# Covering the helical face of a RelE/StbE toxin, variant by variant

The nanobody in this handout covers a stretch of the target's surface built mainly from helices, where oily side chains sit among lysines and glutamines. The target is a RelE/StbE family addiction module toxin from Parabacteroides. Nothing here was tested in the laboratory: structures and binding effects alike are computed.

Target sequence: MVKLVWTTCARKQLKNIKQYYKEMASEKVAMSIILQIQQTAQLLTDQPCLGKLEPALINEPEGFRSIIEGNYKIVYWVEKNTIRIVTVFDTRQAPDKLKNLFNL

Starting nanobody sequence: QVQLVESGGGLVQAGGSLRLSCAASGNIFGVYRVGWYRQTPGSQRELVATILAIDGNYAGNTNYVDSVKGRFTISGDNAKNTVYLQMSSLKPEDTAVYYCNLQRVDEDDLELYDYWGQGTQVTVSS

Co-folded model of the target and the binder:
Amino acid sequence: MVKLVWTTCARKQLKNIKQYYKEMASEKVAMSIILQIQQTAQLLTDQPCLGKLEPALINEPEGFRSIIEGNYKIVYWVEKNTIRIVTVFDTRQAPDKLKNLFNL
Amino acid sequence: QVQLVESGGGLVQAGGSLRLSCAASGNIFGVYRVGWYRQTPGSQRELVATILAIDGNYAGNTNYVDSVKGRFTISGDNAKNTVYLQMSSLKPEDTAVYYCNLQRVDEDDLELYDYWGQGTQVTVSS
């Protein structure tokens, strides 16, 4: 069974997303968005290569992939039987900001 | 602490109809998604349909796999806390064990939690 692991950075991004929508709309809207992100990420346990290779990170040896959910890009890579979610990136930001999160 | 009980399966001839029920009980609150999945022996579970719920009110945000669009309808009964899958124009390829699933994110740790029923057999004869 392929395991799904959320890194500390990715979990922090989920908390930031929840807080943003809680303030801008409601806790129920925030939780609905988090549910959608989590459900889309769960698809990766059945289909690890569902996401496309991430263009902003194409030169990285890990082979980062991403899948879209709403305004967010779930960025991950596959290590044997583990899928590591490394960030949840707001697609309304410039792609260079994704490179900057990896300090590259 | 969340329990799901499916019912309504059985044997039906091709072209026929069935209605599956998923009764939910336990501590169910907040935002969650109820779905129907199906599985044949030797295959992975396939998503069939989902419906969004908020505090036991089924909001009508529904999704269907392409193979059942126009034939299956997912709905909810708020008073009974029950989700239905109305299946019509049934085909032999719809034969499977149908499972009810509830997915909820915990408000504190933001982890996804899955709850599954025991499944109900649907058999469509030619």

Residues are numbered sequentially along each chain. On the target, Leu14, Met31, Ile34 and Leu35 offer nonpolar surface, Lys15, Lys18 and Lys28 bring positive charge, and Gln38, Gln39 and Gln42 can form hydrogen bonds. The binder meets them mostly through its three CDR loops: Val31 and Arg33 in CDR1, Ile54 and Asp55 in CDR2, and residues 103 to 112 in CDR3.

Each variant is compared with the best design so far. Its substitutions are kept only if it is predicted to bind better; otherwise all of them are dropped.

## Val31 to alanine, Arg33 to histidine, Leu110 to phenylalanine

What happens with alanine in place of Val31, histidine in place of Arg33 and phenylalanine in place of Leu110? Val31 lies against the target's Lys28, Met31 and Ser32. Arg33 hydrogen-bonds to Gln39. Leu110 nestles among Leu14, Lys15, Lys18 and Met31, and its backbone hydrogen-bonds to Gln38.

Prediction: the variant is predicted to bind far worse. The model finds no placement it trusts, so new contacts cannot be read. Alanine's smaller side chain may give up nonpolar contact, but three changes came together.

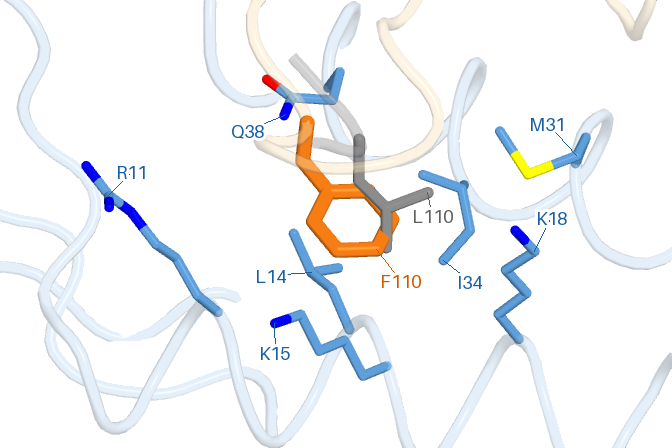
Close-up of phenylalanine in place of Leu110 (old side chain gray, new one orange, target residues blue), with Arg11, Leu14, Lys15, Lys18, Met31, Ile34 and Gln38 drawn. Dashes in these pictures mark polar contacts in a single prediction; a bond that most other predictions lack is treated as absent in the text.

## Val31 to isoleucine, Leu110 to methionine

Would gentler, still nonpolar changes do? This variant has isoleucine in place of Val31, which touches Lys28, Met31 and Ser32, and methionine in place of Leu110, which sits among Leu14, Lys15, Lys18 and Met31.

Prediction: predicted affinity is far lower, again without a trustworthy pose. Both substitutions preserve nonpolar character, so the earlier contacts do not explain the size of the drop.

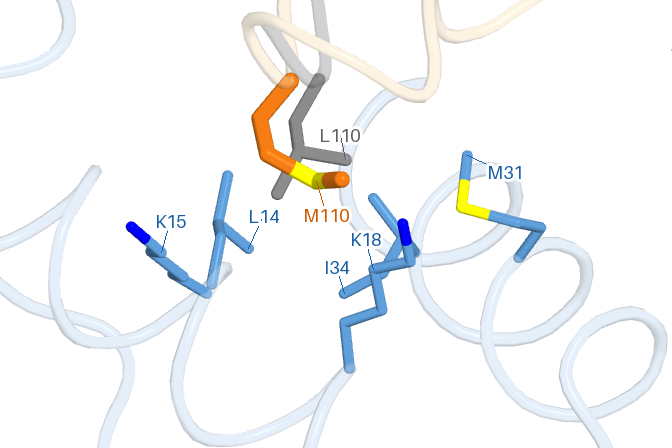
Close-up of methionine in place of Leu110, with target residues Leu14, Lys15, Lys18, Met31 and Ile34 drawn.

## Asp106 to asparagine, Glu111 to threonine, Leu112 to valine

Can CDR3 spare two negative charges and some bulk? Asparagine in place of Asp106 and threonine in place of Glu111 alter residues with only light contact, to Met31 in the first case and to Arg11 and Gln38 in the second. Valine in place of Leu112 trims a side chain resting on Gln38 and Gln42.

Prediction: this variant is predicted to bind far worse, and its pose is unreliable. Losing Glu111's negative charge near Arg11 may contribute, though the three effects cannot be separated.

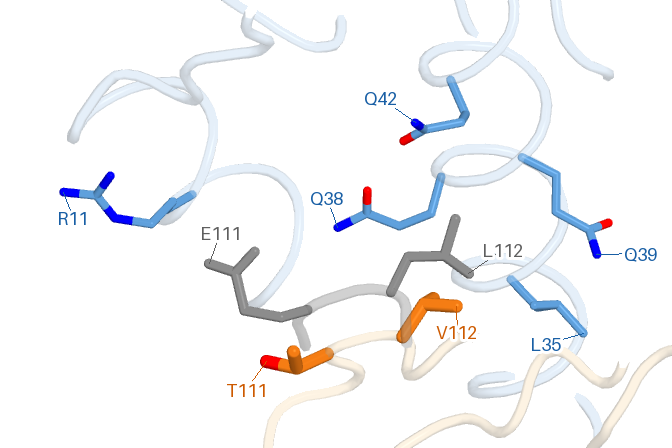
Close-up of valine in place of Leu112 and threonine in place of Glu111, laid onto the earlier design's pose, with target residues Arg11, Leu35, Gln38, Gln39 and Gln42 drawn.

## Asp55 to serine, Arg104 to leucine, Glu107 to arginine

What if charges change in CDR2 and CDR3 at once? Serine in place of Asp55 removes the partner in a salt bridge with the target's Lys28. Leucine in place of Arg104 changes a residue that only grazes Leu35. Arginine in place of Glu107 reverses the charge of a residue that rests on Met31, lies near Glu27 and hydrogen-bonds to Lys18 through its backbone.

Prediction: the variant is predicted to bind worse, with no dependable pose. Putting positive arginine near Lys18 probably adds repulsion, although Glu27 is also close by.

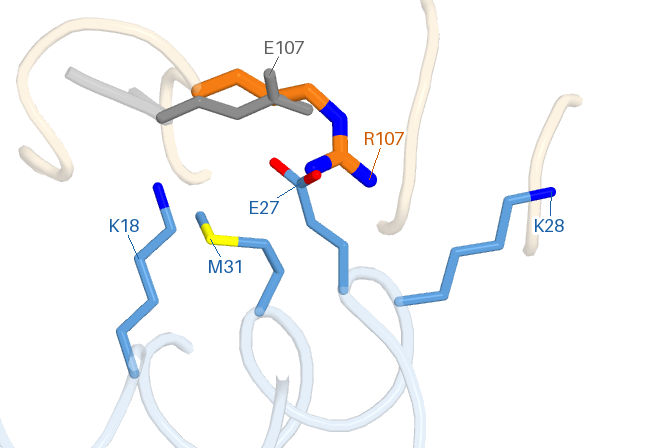
Close-up of arginine in place of Glu107, laid onto the earlier design's pose, with target residues Lys18, Glu27, Lys28 and Met31 drawn.

## Asp55 to asparagine, Leu112 to proline

Is the shape of Asp55 enough without its charge? Asparagine in place of Asp55 is close in size but neutral, and the old residue pairs with Lys28. Alongside it comes proline in place of Leu112, which lies on Gln38 and Gln42.

Prediction: predicted affinity is far lower, and the modelled complex cannot be relied on. The lost attraction to Lys28 is one likely factor; proline, which restricts the backbone, may be another.

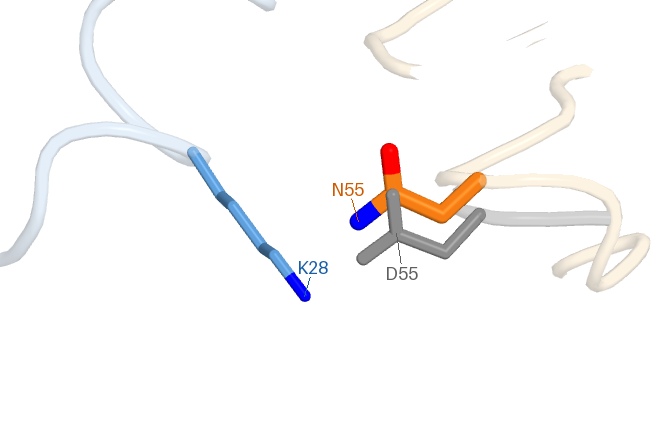
Close-up of asparagine in place of Asp55, laid onto the earlier design's pose, with target residue Lys28 drawn.

## Tyr32 to glutamine, Asp55 to asparagine, Leu110 to valine

How much does a shorter side chain at position 110 matter? Valine in place of Leu110 is tried with asparagine in place of Asp55, the salt-bridge partner of Lys28, and glutamine in place of Tyr32, which has only slight contact with Leu35. Leu110 itself fills space among Leu14, Lys15, Lys18 and Met31.

Prediction: the variant is predicted to bind far worse, and no pose stands out as credible. Valine probably reaches less of this surface, but the neutral residue at 55 could matter as much.

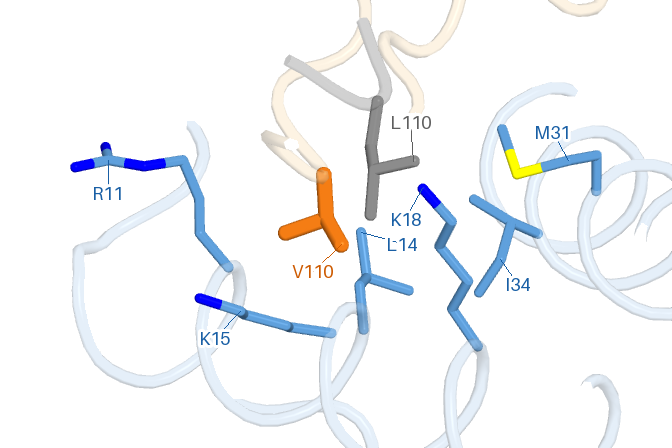
Close-up of valine in place of Leu110, with target residues Arg11, Leu14, Lys15, Lys18, Met31 and Ile34 drawn.

## Arg33 to glutamine, Leu110 to methionine

What does methionine in place of Leu110 do when paired with glutamine in place of Arg33? Arg33 hydrogen-bonds to Gln39, while Leu110 covers Leu14, Lys15, Lys18 and Met31.

Prediction: this variant is predicted to bind far better, and both substitutions are carried forward. Gln33 touches Leu35 and Gln39 only lightly. Met110 keeps Leu14, Lys15, Lys18 and the backbone hydrogen bond to Gln38, and exchanges Met31 for Ile34. The binder's Glu107 now forms a salt bridge with Lys18 in place of its backbone hydrogen bond. That opposite-charge pairing may help; which substitution deserves credit is unresolved.

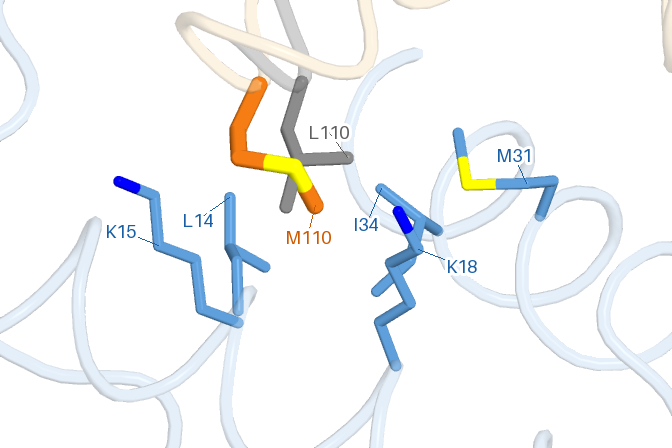
Close-up of methionine in place of Leu110, with target residues Leu14, Lys15, Lys18, Met31 and Ile34 drawn.

## Gln103 to leucine, Arg104 to methionine, Asp108 to glutamine

Could CDR3 become less polar? Leucine in place of Gln103 replaces a hydrogen-bonding partner of the target's Gln39. Methionine in place of Arg104 and glutamine in place of Asp108 alter residues that make slight contact with Leu35 and Lys15.

Prediction: predicted affinity is far lower than for the best design so far, with no pose worth interpreting. Leucine's side chain cannot hydrogen-bond to Gln39, which may account for part of the loss.

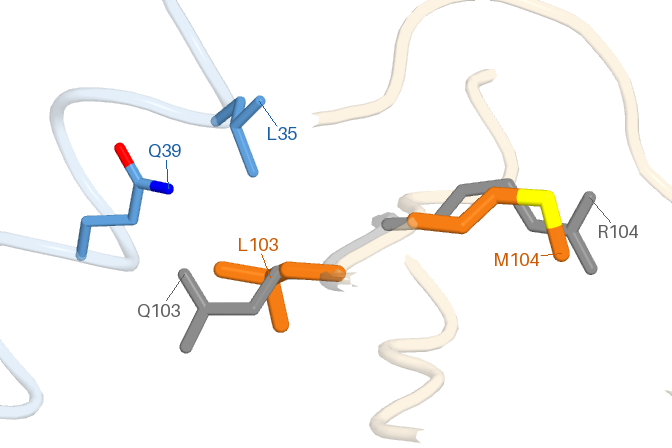
Close-up of leucine in place of Gln103 and methionine in place of Arg104, laid onto the earlier design's pose, with target residues Leu35 and Gln39 drawn.

## Tyr32 to threonine, Ile54 to asparagine

Does the patch around Lys28 accept a polar side chain? Asparagine in place of Ile54 alters a CDR2 residue resting on Lys28. Threonine in place of Tyr32 removes an aromatic ring that has slight contact with Leu35.

Prediction: the variant is predicted to bind far worse, and its pose is uncertain. Asparagine is less suited to nonpolar contact than isoleucine, a plausible part of the cause.

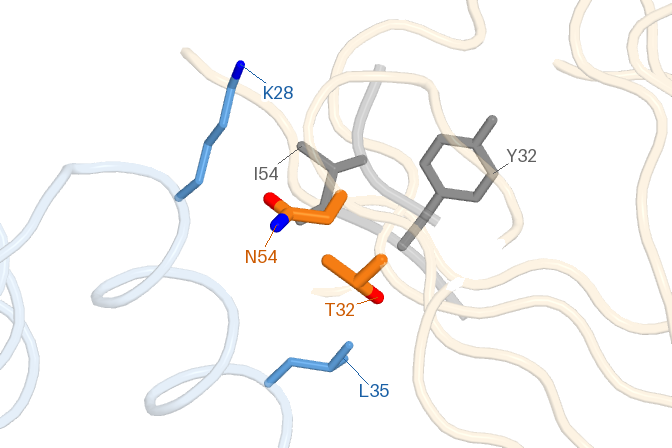
Close-up of asparagine in place of Ile54 and threonine in place of Tyr32, with the variant laid onto the earlier design's pose and target residues Lys28 and Leu35 drawn.

## Val31 to isoleucine, Leu112 to phenylalanine

Can a larger ring at position 112 find more surface? Phenylalanine in place of Leu112 starts from contacts with Gln38 and Gln42. Isoleucine in place of Val31 starts from Lys28, Met31 and Ser32.

Prediction: it is predicted to bind worse. Phe112 does reach the target's Trp6, Leu14, Ile34 and Gln38, while Ile31 touches Glu27 and Met31. Elsewhere the binder loses Asp55's salt bridge with Lys28 and Gln103's hydrogen bond to Gln39. Phenylalanine's bulk may disturb its surroundings, but the contacts do not settle the matter.

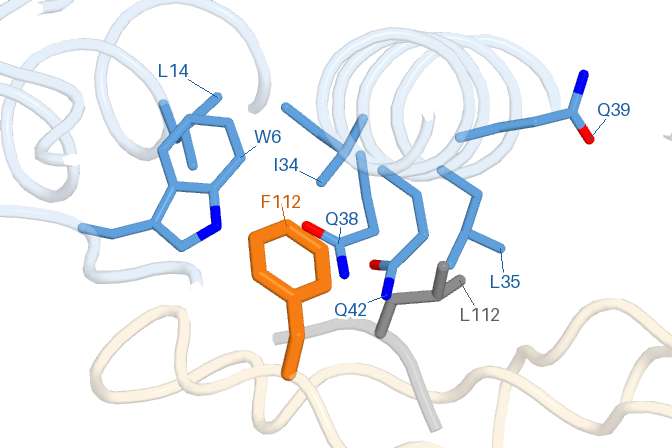
Close-up of phenylalanine in place of Leu112, with target residues Trp6, Leu14, Ile34, Leu35, Gln38, Gln39 and Gln42 drawn.

## Val31 to tyrosine, Gln33 to leucine, Leu112 to threonine

What if CDR1 becomes larger and oilier while position 112 becomes smaller and polar? Tyrosine in place of Val31 replaces contacts with Lys28, Met31 and Ser32. Leucine in place of Gln33 replaces a light touch on Leu35 and Gln39. Threonine in place of Leu112 alters a residue lying on Gln38 and Gln42.

Prediction: predicted affinity is far higher, so all three substitutions are carried forward. Tyr31 covers Lys28, Met31 and Leu35, Leu33 rests on Gln39, and Thr112 makes only slight contact with Gln38. The pose also shifts: Tyr37 gains a hydrogen bond to Gln42, and Gln44 gains one to the backbone of Met1, while Asp55's salt bridge and Gln103's hydrogen bond disappear. Tyrosine's larger aromatic surface may help, but the shift and the shared changes prevent a firm assignment.

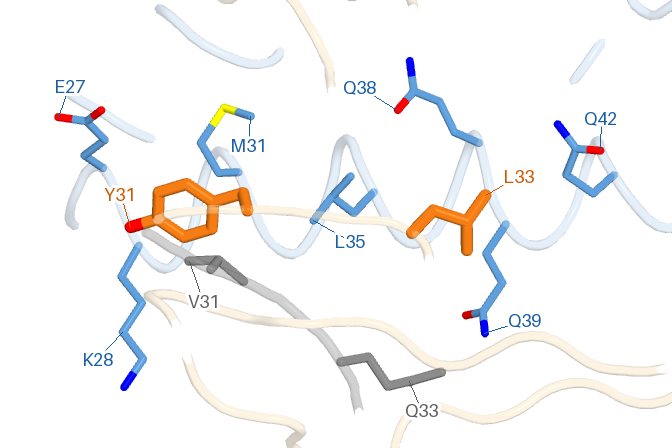
Close-up of tyrosine in place of Val31 and leucine in place of Gln33, with target residues Glu27, Lys28, Met31, Leu35, Gln38, Gln39 and Gln42 drawn.

## Leu33 to valine, Leu52 to tryptophan, Val105 to phenylalanine

Is there room for more bulk in the middle of the interface? Tryptophan in place of Leu52 alters a residue covering Leu35, Gln36 and Gln39. Phenylalanine in place of Val105 enlarges one with slight contact to Leu35 and Gln38, while valine in place of Leu33 shortens the side chain on Gln39.

Prediction: the variant is predicted to bind far worse, with no reliable pose. Crowding by the two large rings is possible, but the lost length at 33 may also count.

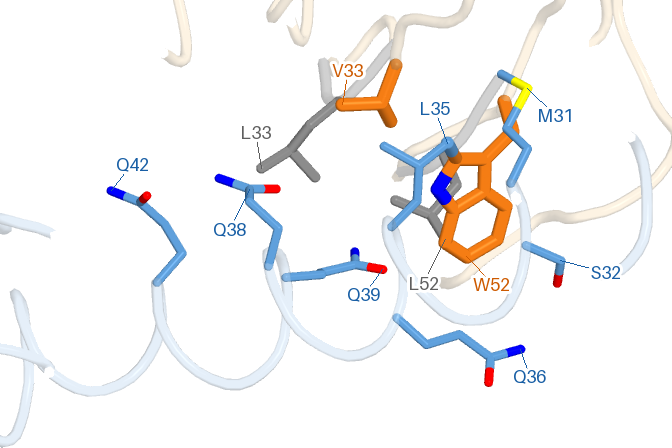
Close-up of tryptophan in place of Leu52 and valine in place of Leu33, with target residues Met31, Ser32, Leu35, Gln36, Gln38, Gln39 and Gln42 drawn.

## Tyr32 to valine, Thr50 to histidine, Glu107 to tryptophan

Can an aromatic ring stand in for a charge? Tryptophan in place of Glu107 alters the partner of Lys18 in a salt bridge. Histidine in place of Thr50 affects a hydrogen bond to Gln39, and valine in place of Tyr32 a slight contact with Leu35.

Prediction: predicted affinity is far lower, and the pose is not dependable. Neutral tryptophan cannot supply Glu107's charge pairing with Lys18, a likely contributor among three changes.

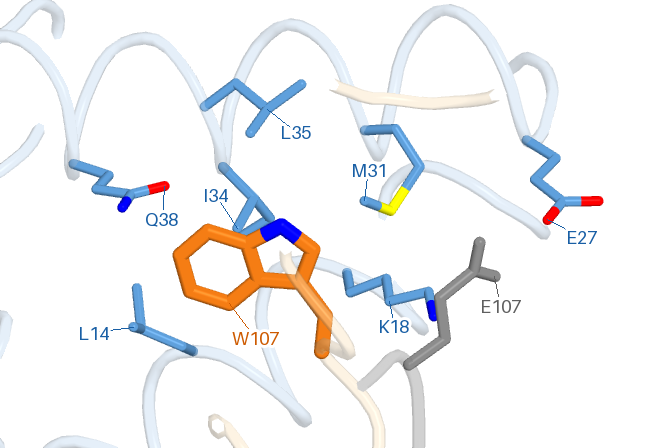
Close-up of tryptophan in place of Glu107, with target residues Leu14, Lys18, Glu27, Met31, Ile34, Leu35 and Gln38 drawn.

## Leu33 to glutamine, Asp109 to glutamine

What if position 33 returns to glutamine? Glutamine in place of Leu33 alters a side chain resting on Gln39. Glutamine in place of Asp109 changes a residue whose backbone hydrogen-bonds to Arg11.

Prediction: it is predicted to bind far worse, and the model commits to no pose. Loss of leucine's nonpolar surface may contribute. Removing Asp109's negative charge near Arg11 could matter too.

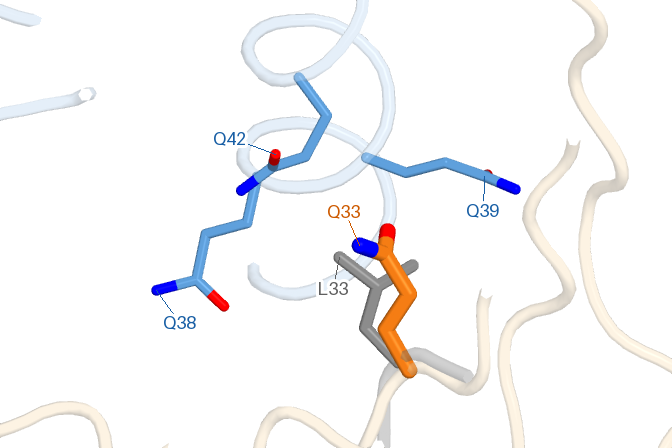
Close-up of glutamine in place of Leu33, laid onto the earlier design's pose, with target residues Gln38, Gln39 and Gln42 drawn.

## Leu52 to arginine, Met110 to leucine

Does an added hydrogen-bonding group help CDR2? Arginine in place of Leu52 alters contacts with Leu35, Gln36 and Gln39. Leucine in place of Met110 restores the starting residue at a site now touching Arg11, Leu14, Lys15 and Lys18.

Prediction: the variant is predicted to bind worse. Arg52 keeps all three contacts and adds a hydrogen bond to Gln39. Leu110 touches Leu14, Lys15, Met31 and Ile34, but no longer Arg11 or Lys18. Glu107's salt bridge with Lys18 is also lost, which may outweigh the new hydrogen bond.

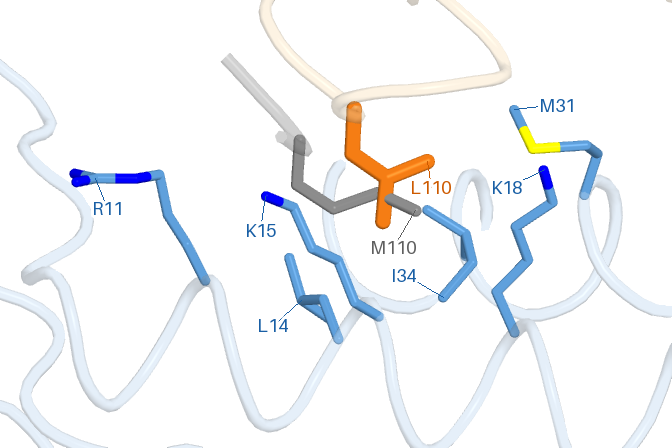
Close-up of leucine in place of Met110, with target residues Arg11, Leu14, Lys15, Lys18, Met31 and Ile34 drawn.

## Thr50 to glutamate, Ile54 to tyrosine, Asp109 to glutamate

Can three binder residues grow without harm? Glutamate in place of Thr50 alters a hydrogen bond to Gln39. Tyrosine in place of Ile54 replaces contacts with Lys28 and Ser32. Glutamate in place of Asp109 preserves charge at a residue whose backbone hydrogen-bonds to Arg11.

Prediction: predicted affinity is far lower, and no pose can be trusted. The earlier contacts do not single out a cause.

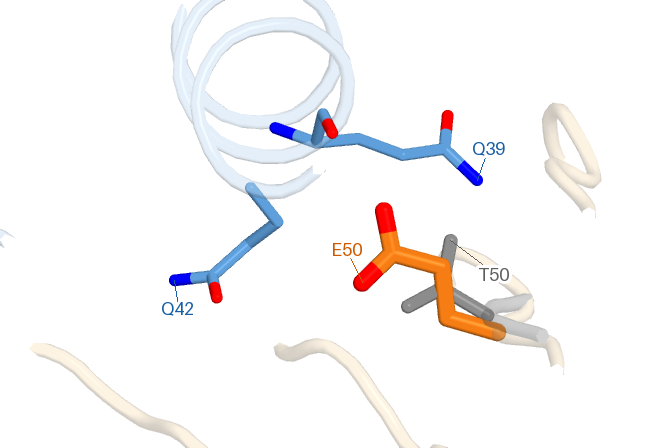
Close-up of glutamate in place of Thr50, laid onto the earlier design's pose, with target residues Gln39 and Gln42 drawn.

## Tyr31 to phenylalanine, Thr50 to asparagine, Met110 to tryptophan

Are tyrosine's hydroxyl and methionine's flexibility dispensable? Phenylalanine in place of Tyr31 alters contacts with Lys28, Met31 and Leu35. Asparagine in place of Thr50 affects the hydrogen bond to Gln39, and tryptophan in place of Met110 a side chain among Arg11, Leu14, Lys15 and Lys18.

Prediction: the variant is predicted to bind far worse. Phe31 keeps the same three contacts, and Asn50 still hydrogen-bonds to Gln39. Trp110 touches Arg11, Leu14 and Ile34, but loses Lys15 and Lys18. Its rigid bulk may fit less well there, though the three changes were not tested apart.

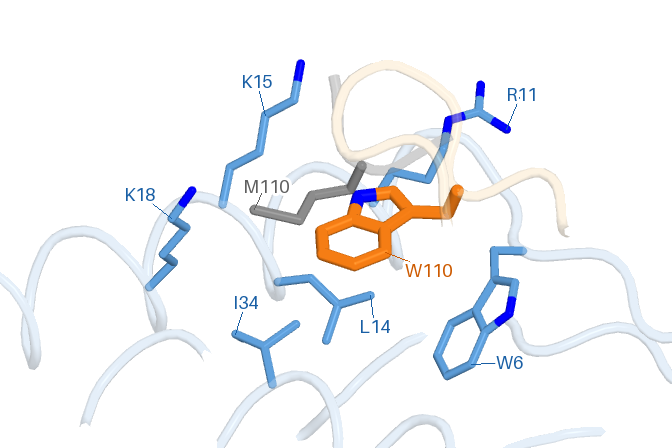
Close-up of tryptophan in place of Met110, with target residues Trp6, Arg11, Leu14, Lys15, Lys18 and Ile34 drawn.

## The overall best design

The overall best is the variant that introduced Tyr31, Leu33 and Thr112, which also carries Met110 from the earlier improvement. It is predicted to bind far better than the starting nanobody.

Final nanobody sequence: QVQLVESGGGLVQAGGSLRLSCAASGNIFGYYLVGWYRQTPGSQRELVATILAIDGNYAGNTNYVDSVKGRFTISGDNAKNTVYLQMSSLKPEDTAVYYCNLQRVDEDDMETYDYWGQGTQVTVSS

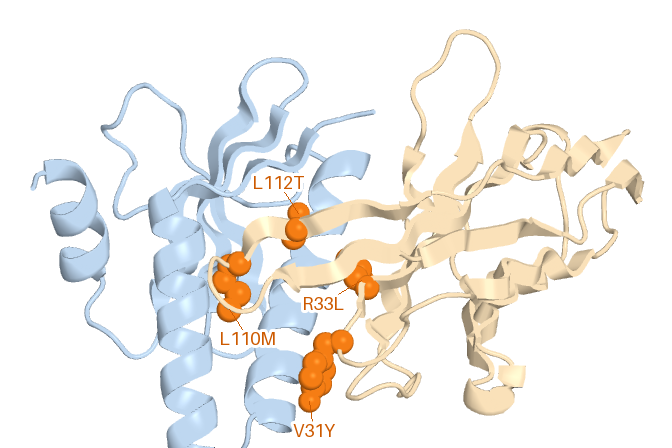
The whole final complex, with the target in pale blue, the binder in pale orange, and the side chains that differ from the start as orange spheres.

## What this target wants from a binder

In CDR1, the predictions favor tyrosine at 31, lying over Lys28, Met31 and Leu35, and leucine at 33, against Gln39. Alanine and isoleucine at 31 appear only in weaker predicted variants. Phenylalanine makes the same contacts as tyrosine, but its companions leave the hydroxyl's value open.

In CDR2, they favor keeping Leu52 on Leu35, Gln36 and Gln39, Ile54 on Lys28 and Ser32, and Thr50 hydrogen-bonded to Gln39. Every variant that changes these fares worse in prediction, always with other substitutions present. Asp55 is less clear: replacing it accompanies losses, yet the final design does without its salt bridge.

In CDR3, a flexible, nonpolar side chain suits position 110, near Leu14 and the nonpolar parts of Lys15 and Lys18. Methionine is in the final design, though it also appears in one failed combination; valine, phenylalanine and tryptophan appear only in losing ones. Glu107 should stay acidic to pair with Lys18, and Glu111 forms a salt bridge with Arg11. Asp108 and Asp109 hydrogen-bond through their backbones to Lys15 and Arg11. Threonine at 112 belongs to the best combination, but its own contribution is unknown.

The framework helps too: Tyr37 hydrogen-bonds to Gln42, and Gln44 to Asn81 and the backbones of Met1 and Val2.

Overall, the predictions favor nonpolar side chains over Leu14, Met31 and Leu35, and acidic ones beside Arg11 and Lys18. They advise caution with positive charge at 107, large rings at 52 or 110, and any new contact that costs several old ones.